# Side-chain changes in a minibinder for a Grimontia ADP-ribosylglycohydrolase family protein

The binder covers a patch of strands and loops on its target, an ADP-ribosylglycohydrolase family protein from Grimontia. The patch is largely nonpolar, with some hydroxyl groups and charged side chains. The 75-residue binder meets it with helices 1 and 3.

Target sequence: MKGSCLCGAVQYEVKKLSSPITHCSCSACRKSNGAAFNTAAAVLPEDFQWLKGEEKVSQFESSPGTKRHFCSVCGSPLVKMKKGGAFHALRVASLDEDPGQIPELRIWKSDEVSWLSYEHDMPQYDEWQPGR

Starting binder sequence: MTASDMHLKFERLLQYLQNQPHKTKMMRRHMRLIRRNMKIARRLMKREGNMTGAEQREKARVKAVLVPIIWEYIQ

The two are predicted to dock like this:
Amino acid sequence: MKGSCLCGAVQYEVKKLSSPITHCSCSACRKSNGAAFNTAAAVLPEDFQWLKGEEKVSQFESSPGTKRHFCSVCGSPLVKMKKGGAFHALRVASLDEDPGQIPELRIWKSDEVSWLSYEHDMPQYDEWQPGR
Amino acid sequence: MTASDMHLKFERLLQYLQNQPHKTKMMRRHMRLIRRNMKIARRLMKREGNMTGAEQREKARVKAVLVPIIWEYIQ
Repeated sequence: MKGSCLCGAVQYEVKKLSSPITHCSCSACRKSNGAAFNTAAAVLPEDFQWLKGEEKVSQFESSPGTKRHFCSVCGSPLVKMKKGGAFHALRVASLDEDPGQIPELRIWKSDEVSWLSYEHDMPQYDEWQPGR
Repeated sequence: MTASDMHLKFERLLQYLQNQPHKTKMMRRHMRLIRRNMKIARRLMKREGNMTGAEQREKARVKAVLVPIIWEYIQ
């Protein structure tokens, strides 16, 4: 499976996911992705490789030995790597292919923002909301 | 997830935990769980493709141990 950043300068390959797809609502995941939660999966280090633009990947060390990798051109978050760690944490939404899995669990729900709600009757639009 | 896949993932978690210079109570508890479930996974590997209903349920319990531990130590 291939994935990329928004601008296409960085590309990677993942042979397979090593965990269920998981939604994580911890504050670090929310802030690093600019979203209410991160859609993530574990990947063995040997199953991950950069294909294009590795030199354009920037890193932020969010805790000792843990680096959040993102595209320096467009800011897209791609993967979190831990020094000596058993797994990488892939940003699954950056895949360009269907992983063949659906989200199975939510973690750090205790850290979920208070305003996140899915109303039963919430309107849905395939594109822009009408009358924009 | 196959029993073989789960055994490999437990092995990688165990190697990571064994290499930590200081081990907390929780880390030691997880290492015990990992070792126990690696034995179960090895036995189930011999049955892959031919598991009974009971063995399928056992495989599901092994997965239920593995997945939370992956997320604990990926952080």

All structures here are models, and the binding outcomes drawn from them are predictions rather than measurements. Each variant is made from the baseline, the best design so far, which is initially the starting binder.

## I70->P

I70, in binder helix 3, packs against target S19 and F87. Judged against the baseline, I70->P confers greatly diminished predicted binding. No reliable bound arrangement emerges. Proline lacks a backbone NH and probably distorts this contact helix.

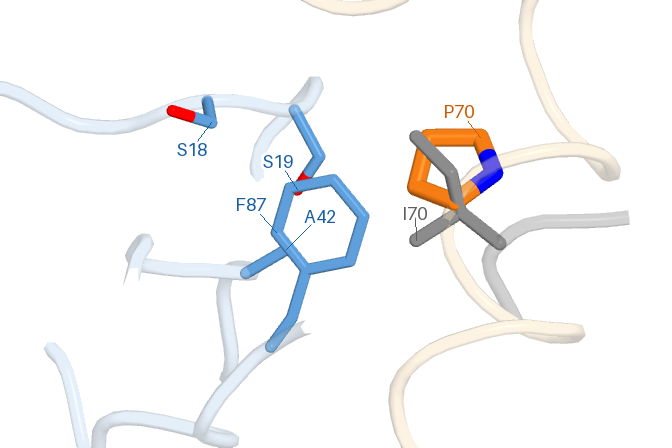
Binder I70->P with target S18, S19, A42 and F87, showing the old side chain in gray, the new in orange and target residues in blue. In every panel, a dashed line is a polar contact in that particular model; only those that persist from model to model count as bonds in the text.

## K9->R and L13->I

In binder helix 1, K9 hydrogen-bonds to the backbone of target S18 and packs against S18 and F87, while L13 also rests on F87. With both changes installed, the binder is predicted to prove inferior. R9 keeps the lysine's contacts and adds a hydrogen bond to S18, but its positive charge lies near target K16. I13 still meets F87. Repulsion or altered packing could be responsible, and this pair cannot separate them.

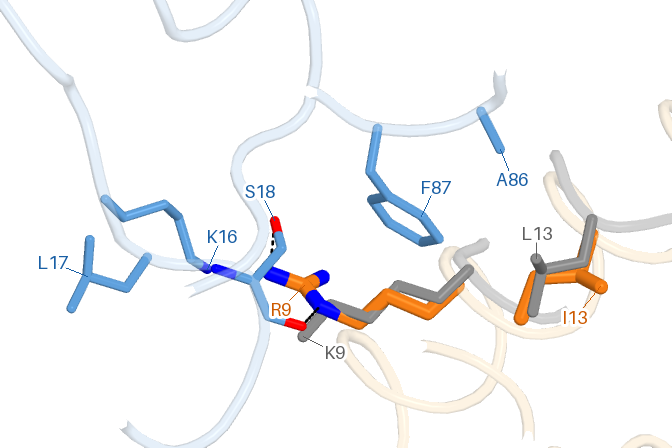
Binder K9->R and L13->I with target K16, S18 and F87.

## I74->M

I74, near the end of binder helix 3, sits among target A42, F87, H88 and A89. The modelled I74->M complex binds less tightly than the baseline. Methionine reaches A41 but loses F87, suggesting that compact, branched isoleucine fills the site better.

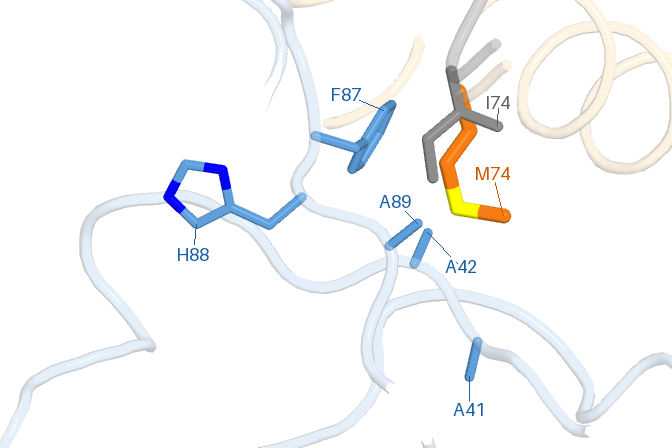
Binder I74->M with target A41, A42, F87, H88 and A89.

## V67->M

V67, in binder helix 3, lies against target P20 and L105. Taken on its own, V67->M appears to disfavor binding in the model. M67 keeps P20 but trades L105 for S19, which binder W71 now also touches. Binder Y16 loses its hydrogen bond to target K82, and binder K63 its salt bridge to target E104. The longer side chain may shift how the binder sits.

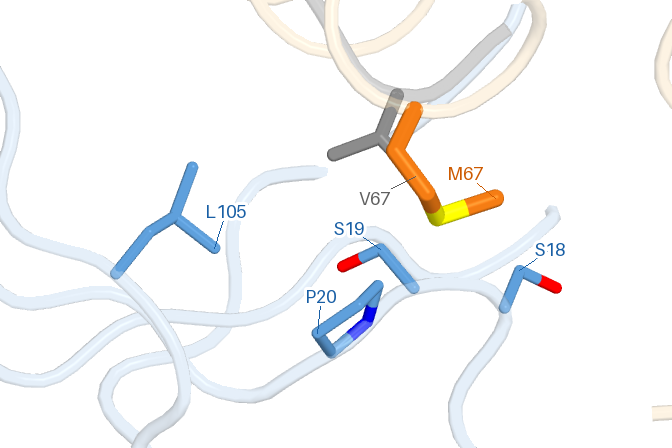
Binder V67->M with target S19, P20 and L105.

## L13->Y

This change puts an aromatic ring where binder L13 touches target F87. L13->Y is predicted to render the binder less sticky toward the target. Y13 meets A86 instead of F87. Binder W71 and Y73 gain packing, but I74 loses target F87 and H88, and the K63 salt bridge breaks. The ring seems too bulky to fit without rearranging the interface.

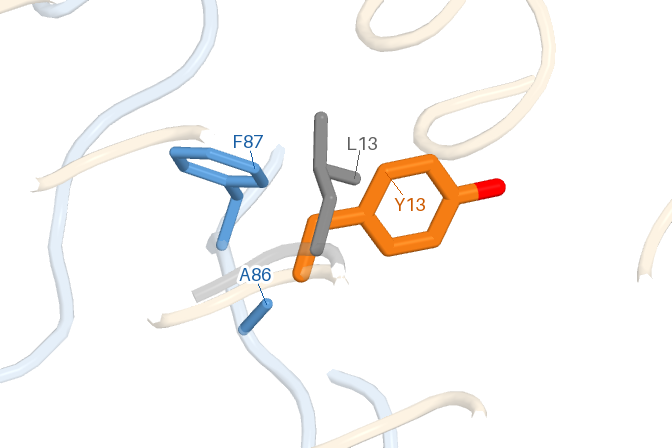
Binder L13->Y with target A86 and F87.

## I74->R

Here arginine replaces the binder isoleucine lodged among target A42, F87, H88 and A89. This variant is expected to bind far more weakly than the baseline. The model cannot dock it convincingly, probably because a long, charged side chain is ill suited to a snug, mostly nonpolar site.

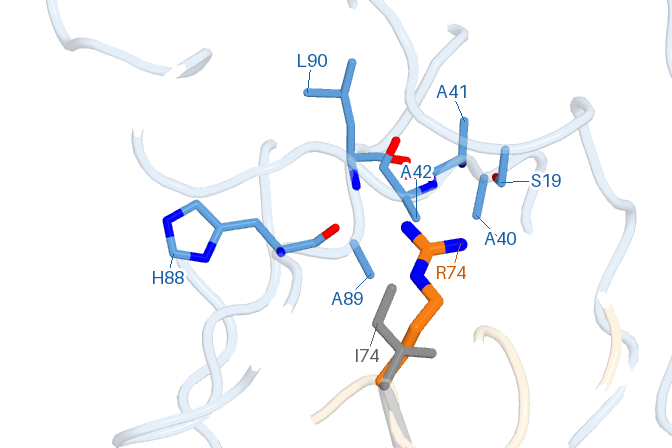
Binder I74->R, overlaid on the baseline pose, with target A41, A42, H88 and A89.

## R12->F

R12, in binder helix 1, packs against target L44 and forms a salt bridge with E46. Relative to the baseline, R12->F confers sharply diminished predicted binding. Its placement on the target becomes uncertain. Phenylalanine cannot pair with E46, which likely explains the loss.

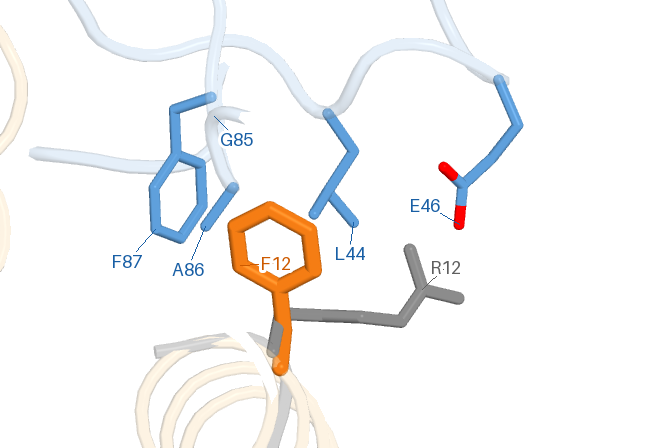
Binder R12->F, overlaid on the baseline pose, with target L44, E46 and F87.

## L13->M

Methionine offers an unbranched alternative to binder L13 against target F87. With L13->M installed, the model yields an inferior binder. M13 still packs on F87, and binder Y73 gains a backbone hydrogen bond with target K82. These contacts do not explain the decline, though a more flexible side chain may cost more to hold in place.

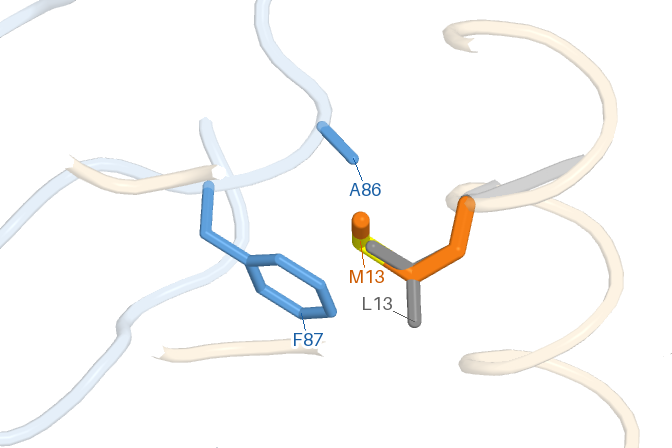
Binder L13->M with target A86 and F87.

## Y73->R

Y73, in binder helix 3, only grazes target K82. The Y73->R complex is predicted to bind much less tightly than the baseline. No dependable pose is found. So slight an original contact hardly accounts for this; repulsion from K82 or lost support within the binder are possibilities.

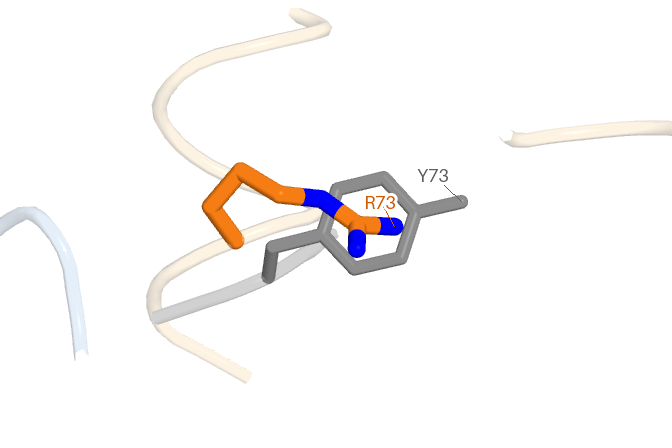
Binder Y73->R, with no target residue near enough to be drawn.

## Y16->F

Y16, in binder helix 1, lies over target G84 and G85 and hydrogen-bonds to K82. By itself, Y16->F appears to disfavor predicted binding. The ring still covers the glycines, but the K82 bond is gone, as is the bond from binder K9 to the target S18 backbone. The tyrosine hydroxyl probably helps hold helix 1 in position.

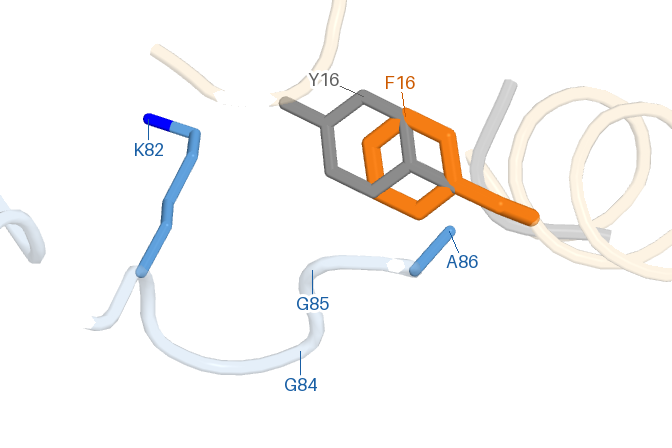
Binder Y16->F with target K82, G84 and G85.

## L13->I

Isoleucine again replaces binder L13 beside target F87, this time alone. In the model, L13->I leaves the binder less sticky. The F87 contact persists, so the cause is unclear, although branching next to the backbone suits a helix less well. This change could account for the earlier paired result, leaving the effect of K9->R unresolved.

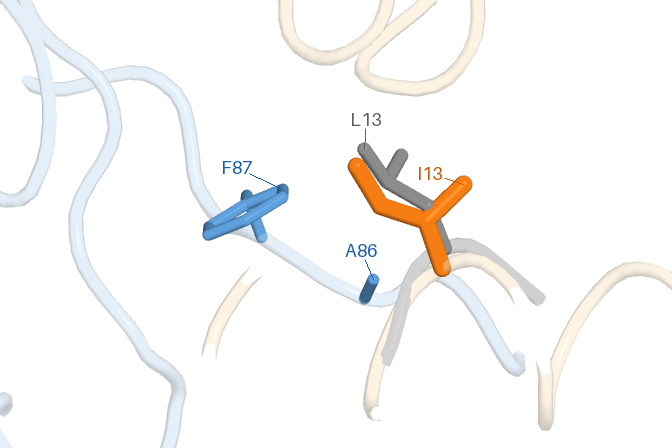
Binder L13->I with target A86 and F87.

## L8->F

L8, in binder helix 1, makes only glancing contact with target L44. The L8->F variant is computed to bind more strongly than the baseline. F8 packs against L44, and this added nonpolar contact seems to outweigh the loss of the salt bridge between binder D5 and target K16. L8->F is carried into the baseline.

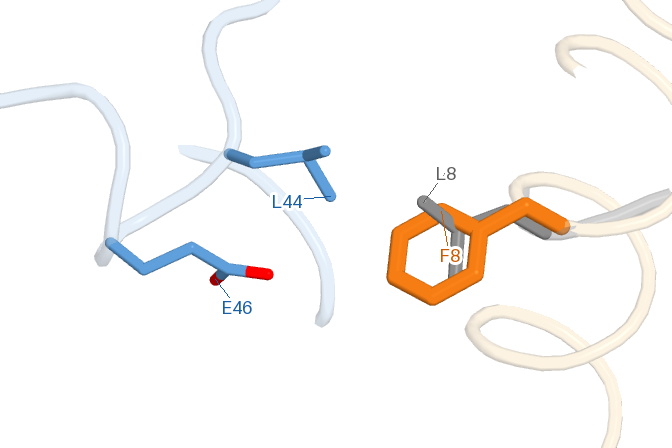
Binder L8->F with target L44 and E46.

## L13->A

Alanine trims binder L13, which rests on target F87, to a methyl group. Judged against the baseline, L13->A confers greatly diminished predicted binding. The binder finds no convincing position, presumably because alanine is too short to cover F87. With the other substitutions here, this suggests that both size and shape matter.

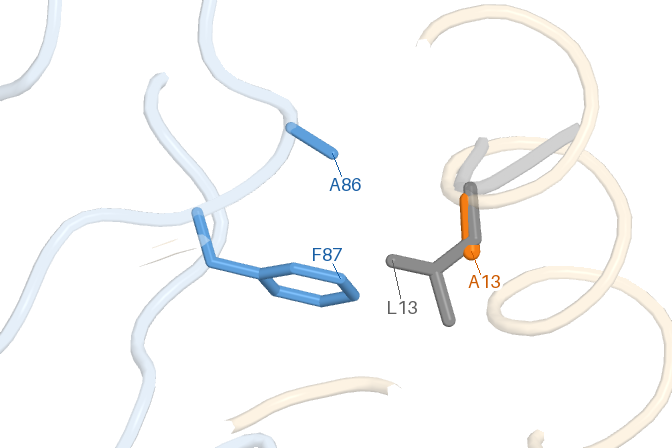
Binder L13->A with target A86 and F87.

## K9->Y

Binder K9 packs against target S18 and F87 and hydrogen-bonds to the S18 backbone. With K9->Y installed, the binder is expected to prove superior. Y9 hydrogen-bonds to S18 and packs against S18, F87 and now L44. The D5 salt bridge to target K16 returns, and binder V67 packs on target L105. Tyrosine plausibly suits this mixed polar and nonpolar spot while removing a positive charge near K16. The baseline now carries L8->F and K9->Y.

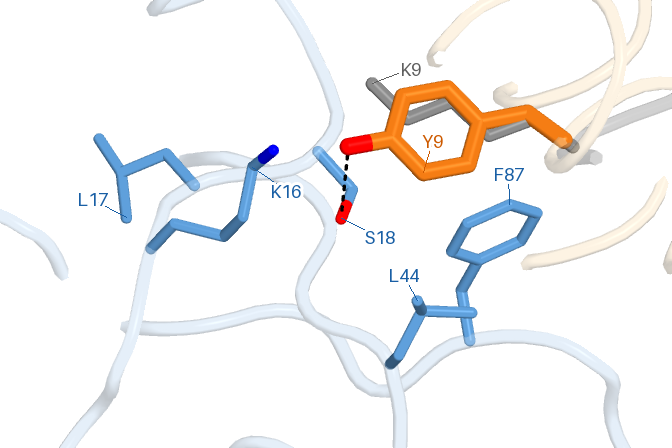
Binder K9->Y with target K16, S18, L44 and F87.

## F8->L and M51->P

Binder F8 packs against target L44, while M51, in a binder loop, has no lasting contact with the target. The complex with both changes is predicted to bind more tightly than the baseline. The restored L8 only brushes L44, and P51 forms no stable target contact, so the contacts do not explain the gain. Proline may stiffen the loop, and Y9 may make F8 redundant on L44, but neither change is isolated. The new baseline differs from the start by K9->Y and M51->P.

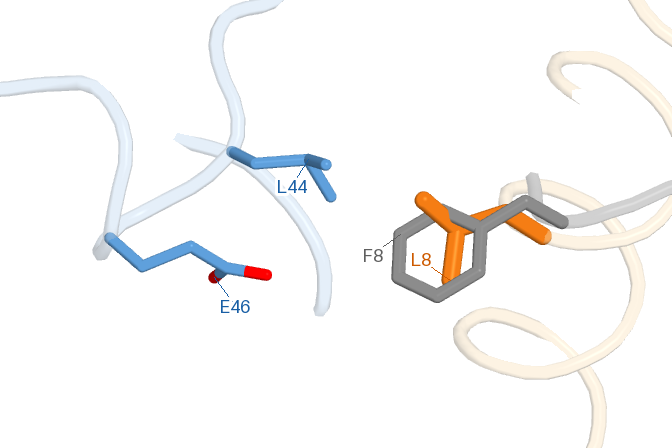
Binder F8->L with target L44 and E46.

## R12->G

In this baseline, binder R12 engages the target through its salt bridge with E46. Taken on its own, R12->G appears to strongly disfavor binding in the model. No trustworthy complex results. Glycine may loosen the helix, but what it shares with phenylalanine here is the missing charge, again pointing to the salt bridge.

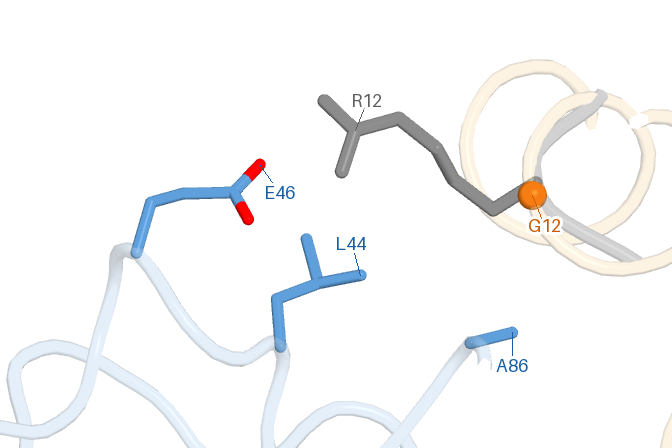
Binder R12->G, overlaid on the baseline pose, with target L44, E46 and A86.

## R12->M and Y73->M

Binder R12 pairs with target E46, and binder Y73 skims target K82. Together, the two methionines are predicted to render the binder far less sticky. The docking is again unreliable. Losing the salt bridge would fit the other changes at position 12, but Y73 has also been sensitive to replacement, so either could contribute.

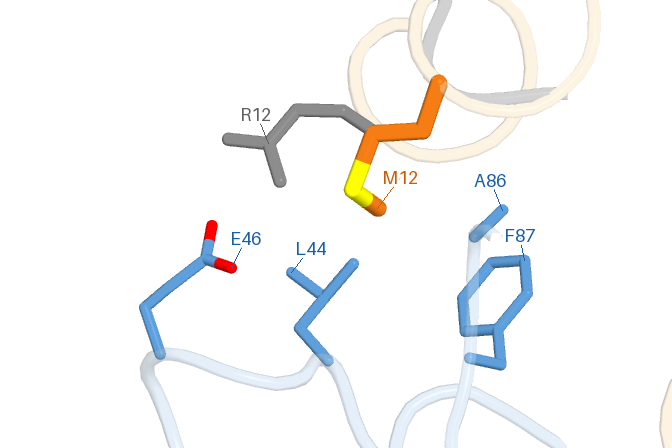
Binder R12->M, overlaid on the baseline pose, with target L44, E46 and F87.

## L8->M and Y9->L

Binder L8 brushes target L44, while Y9 hydrogen-bonds to S18 and packs against S18, L44 and F87. This double variant is computed to bind much more weakly than the baseline. M8 packs on L44, and L9 keeps the tyrosine's packing partners but not its hydrogen bond. Binder M1 leaves target S19, and binder Y16 gains target A86 while losing G84 and its bond to K82. Nonpolar packing seems not to replace those polar anchors, though the two changes cannot be separated.

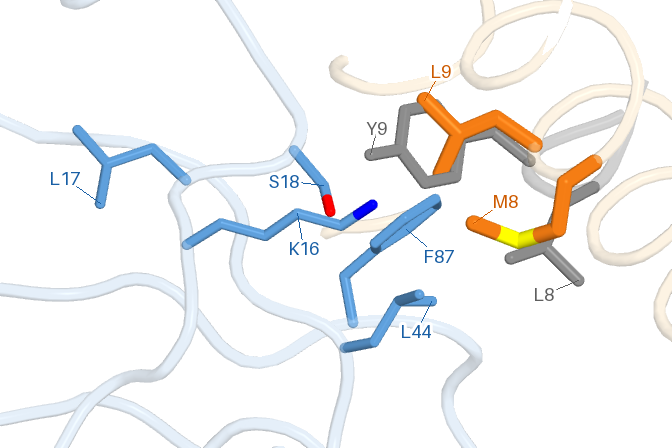
Binder L8->M and Y9->L with target S18, L44 and F87.

## I70->Y and I74->T

Binder I70 now packs on target F87, and I74 on A42, F87, H88 and A89. Against the baseline, this pair confers greatly diminished predicted binding. Y70 keeps F87 and adds S19, but T74 retains only F87 and A89, and binder Y16 loses its bond to target K82. Small, polar threonine may underfill its site, or the tyrosine may crowd the interface. The baseline stands.

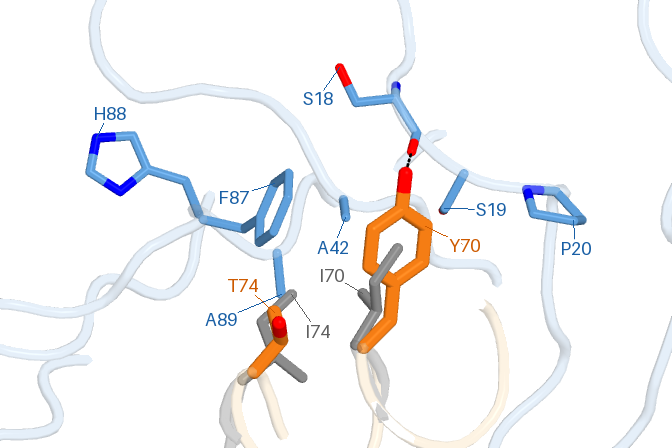
Binder I70->Y and I74->T with target S19, A42, F87, H88 and A89.

## The final design

The best design overall carries K9->Y and M51->P. It is predicted to bind far better than the starting binder, with a confidently modelled interface.

Final binder sequence: MTASDMHLYFERLLQYLQNQPHKTKMMRRHMRLIRRNMKIARRLMKREGNPTGAEQREKARVKAVLVPIIWEYIQ

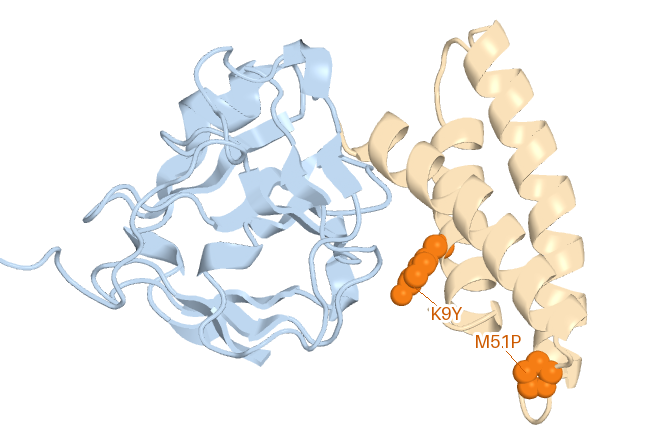
The final complex, with the target in pale blue, the binder in pale orange and side chains that differ from the start as orange spheres.

## What this target wants from a binder

The predictions favor closely fitted nonpolar side chains around target F87: leucine at binder position 13 and isoleucine at 70 and 74. Binder V67 suits target P20 and L105. Binder W71, never varied, hydrogen-bonds to target T22 and packs against T22, A40, A41 and I107.

Around this core, the models favor specific polar partners: binder R12 for target E46, Y9 for S18 and Y16 for K82, with both tyrosine rings also packing on the target. Salt bridges from binder D5 to target K16 and from binder K63 to target E104 are present but not tested directly. Y73 is best kept despite its slight contact. Position 8 accommodates leucine or phenylalanine, and the evidence for P51 comes only from a paired change.

The predictions argue against proline at position 70, charge or extra length at 74, a longer side chain at 67, resizing or reshaping L13, and removing the charge of R12 or the hydroxyl of Y16. Several variants gain contacts yet are predicted to bind more weakly, so new packing should be weighed against what it displaces.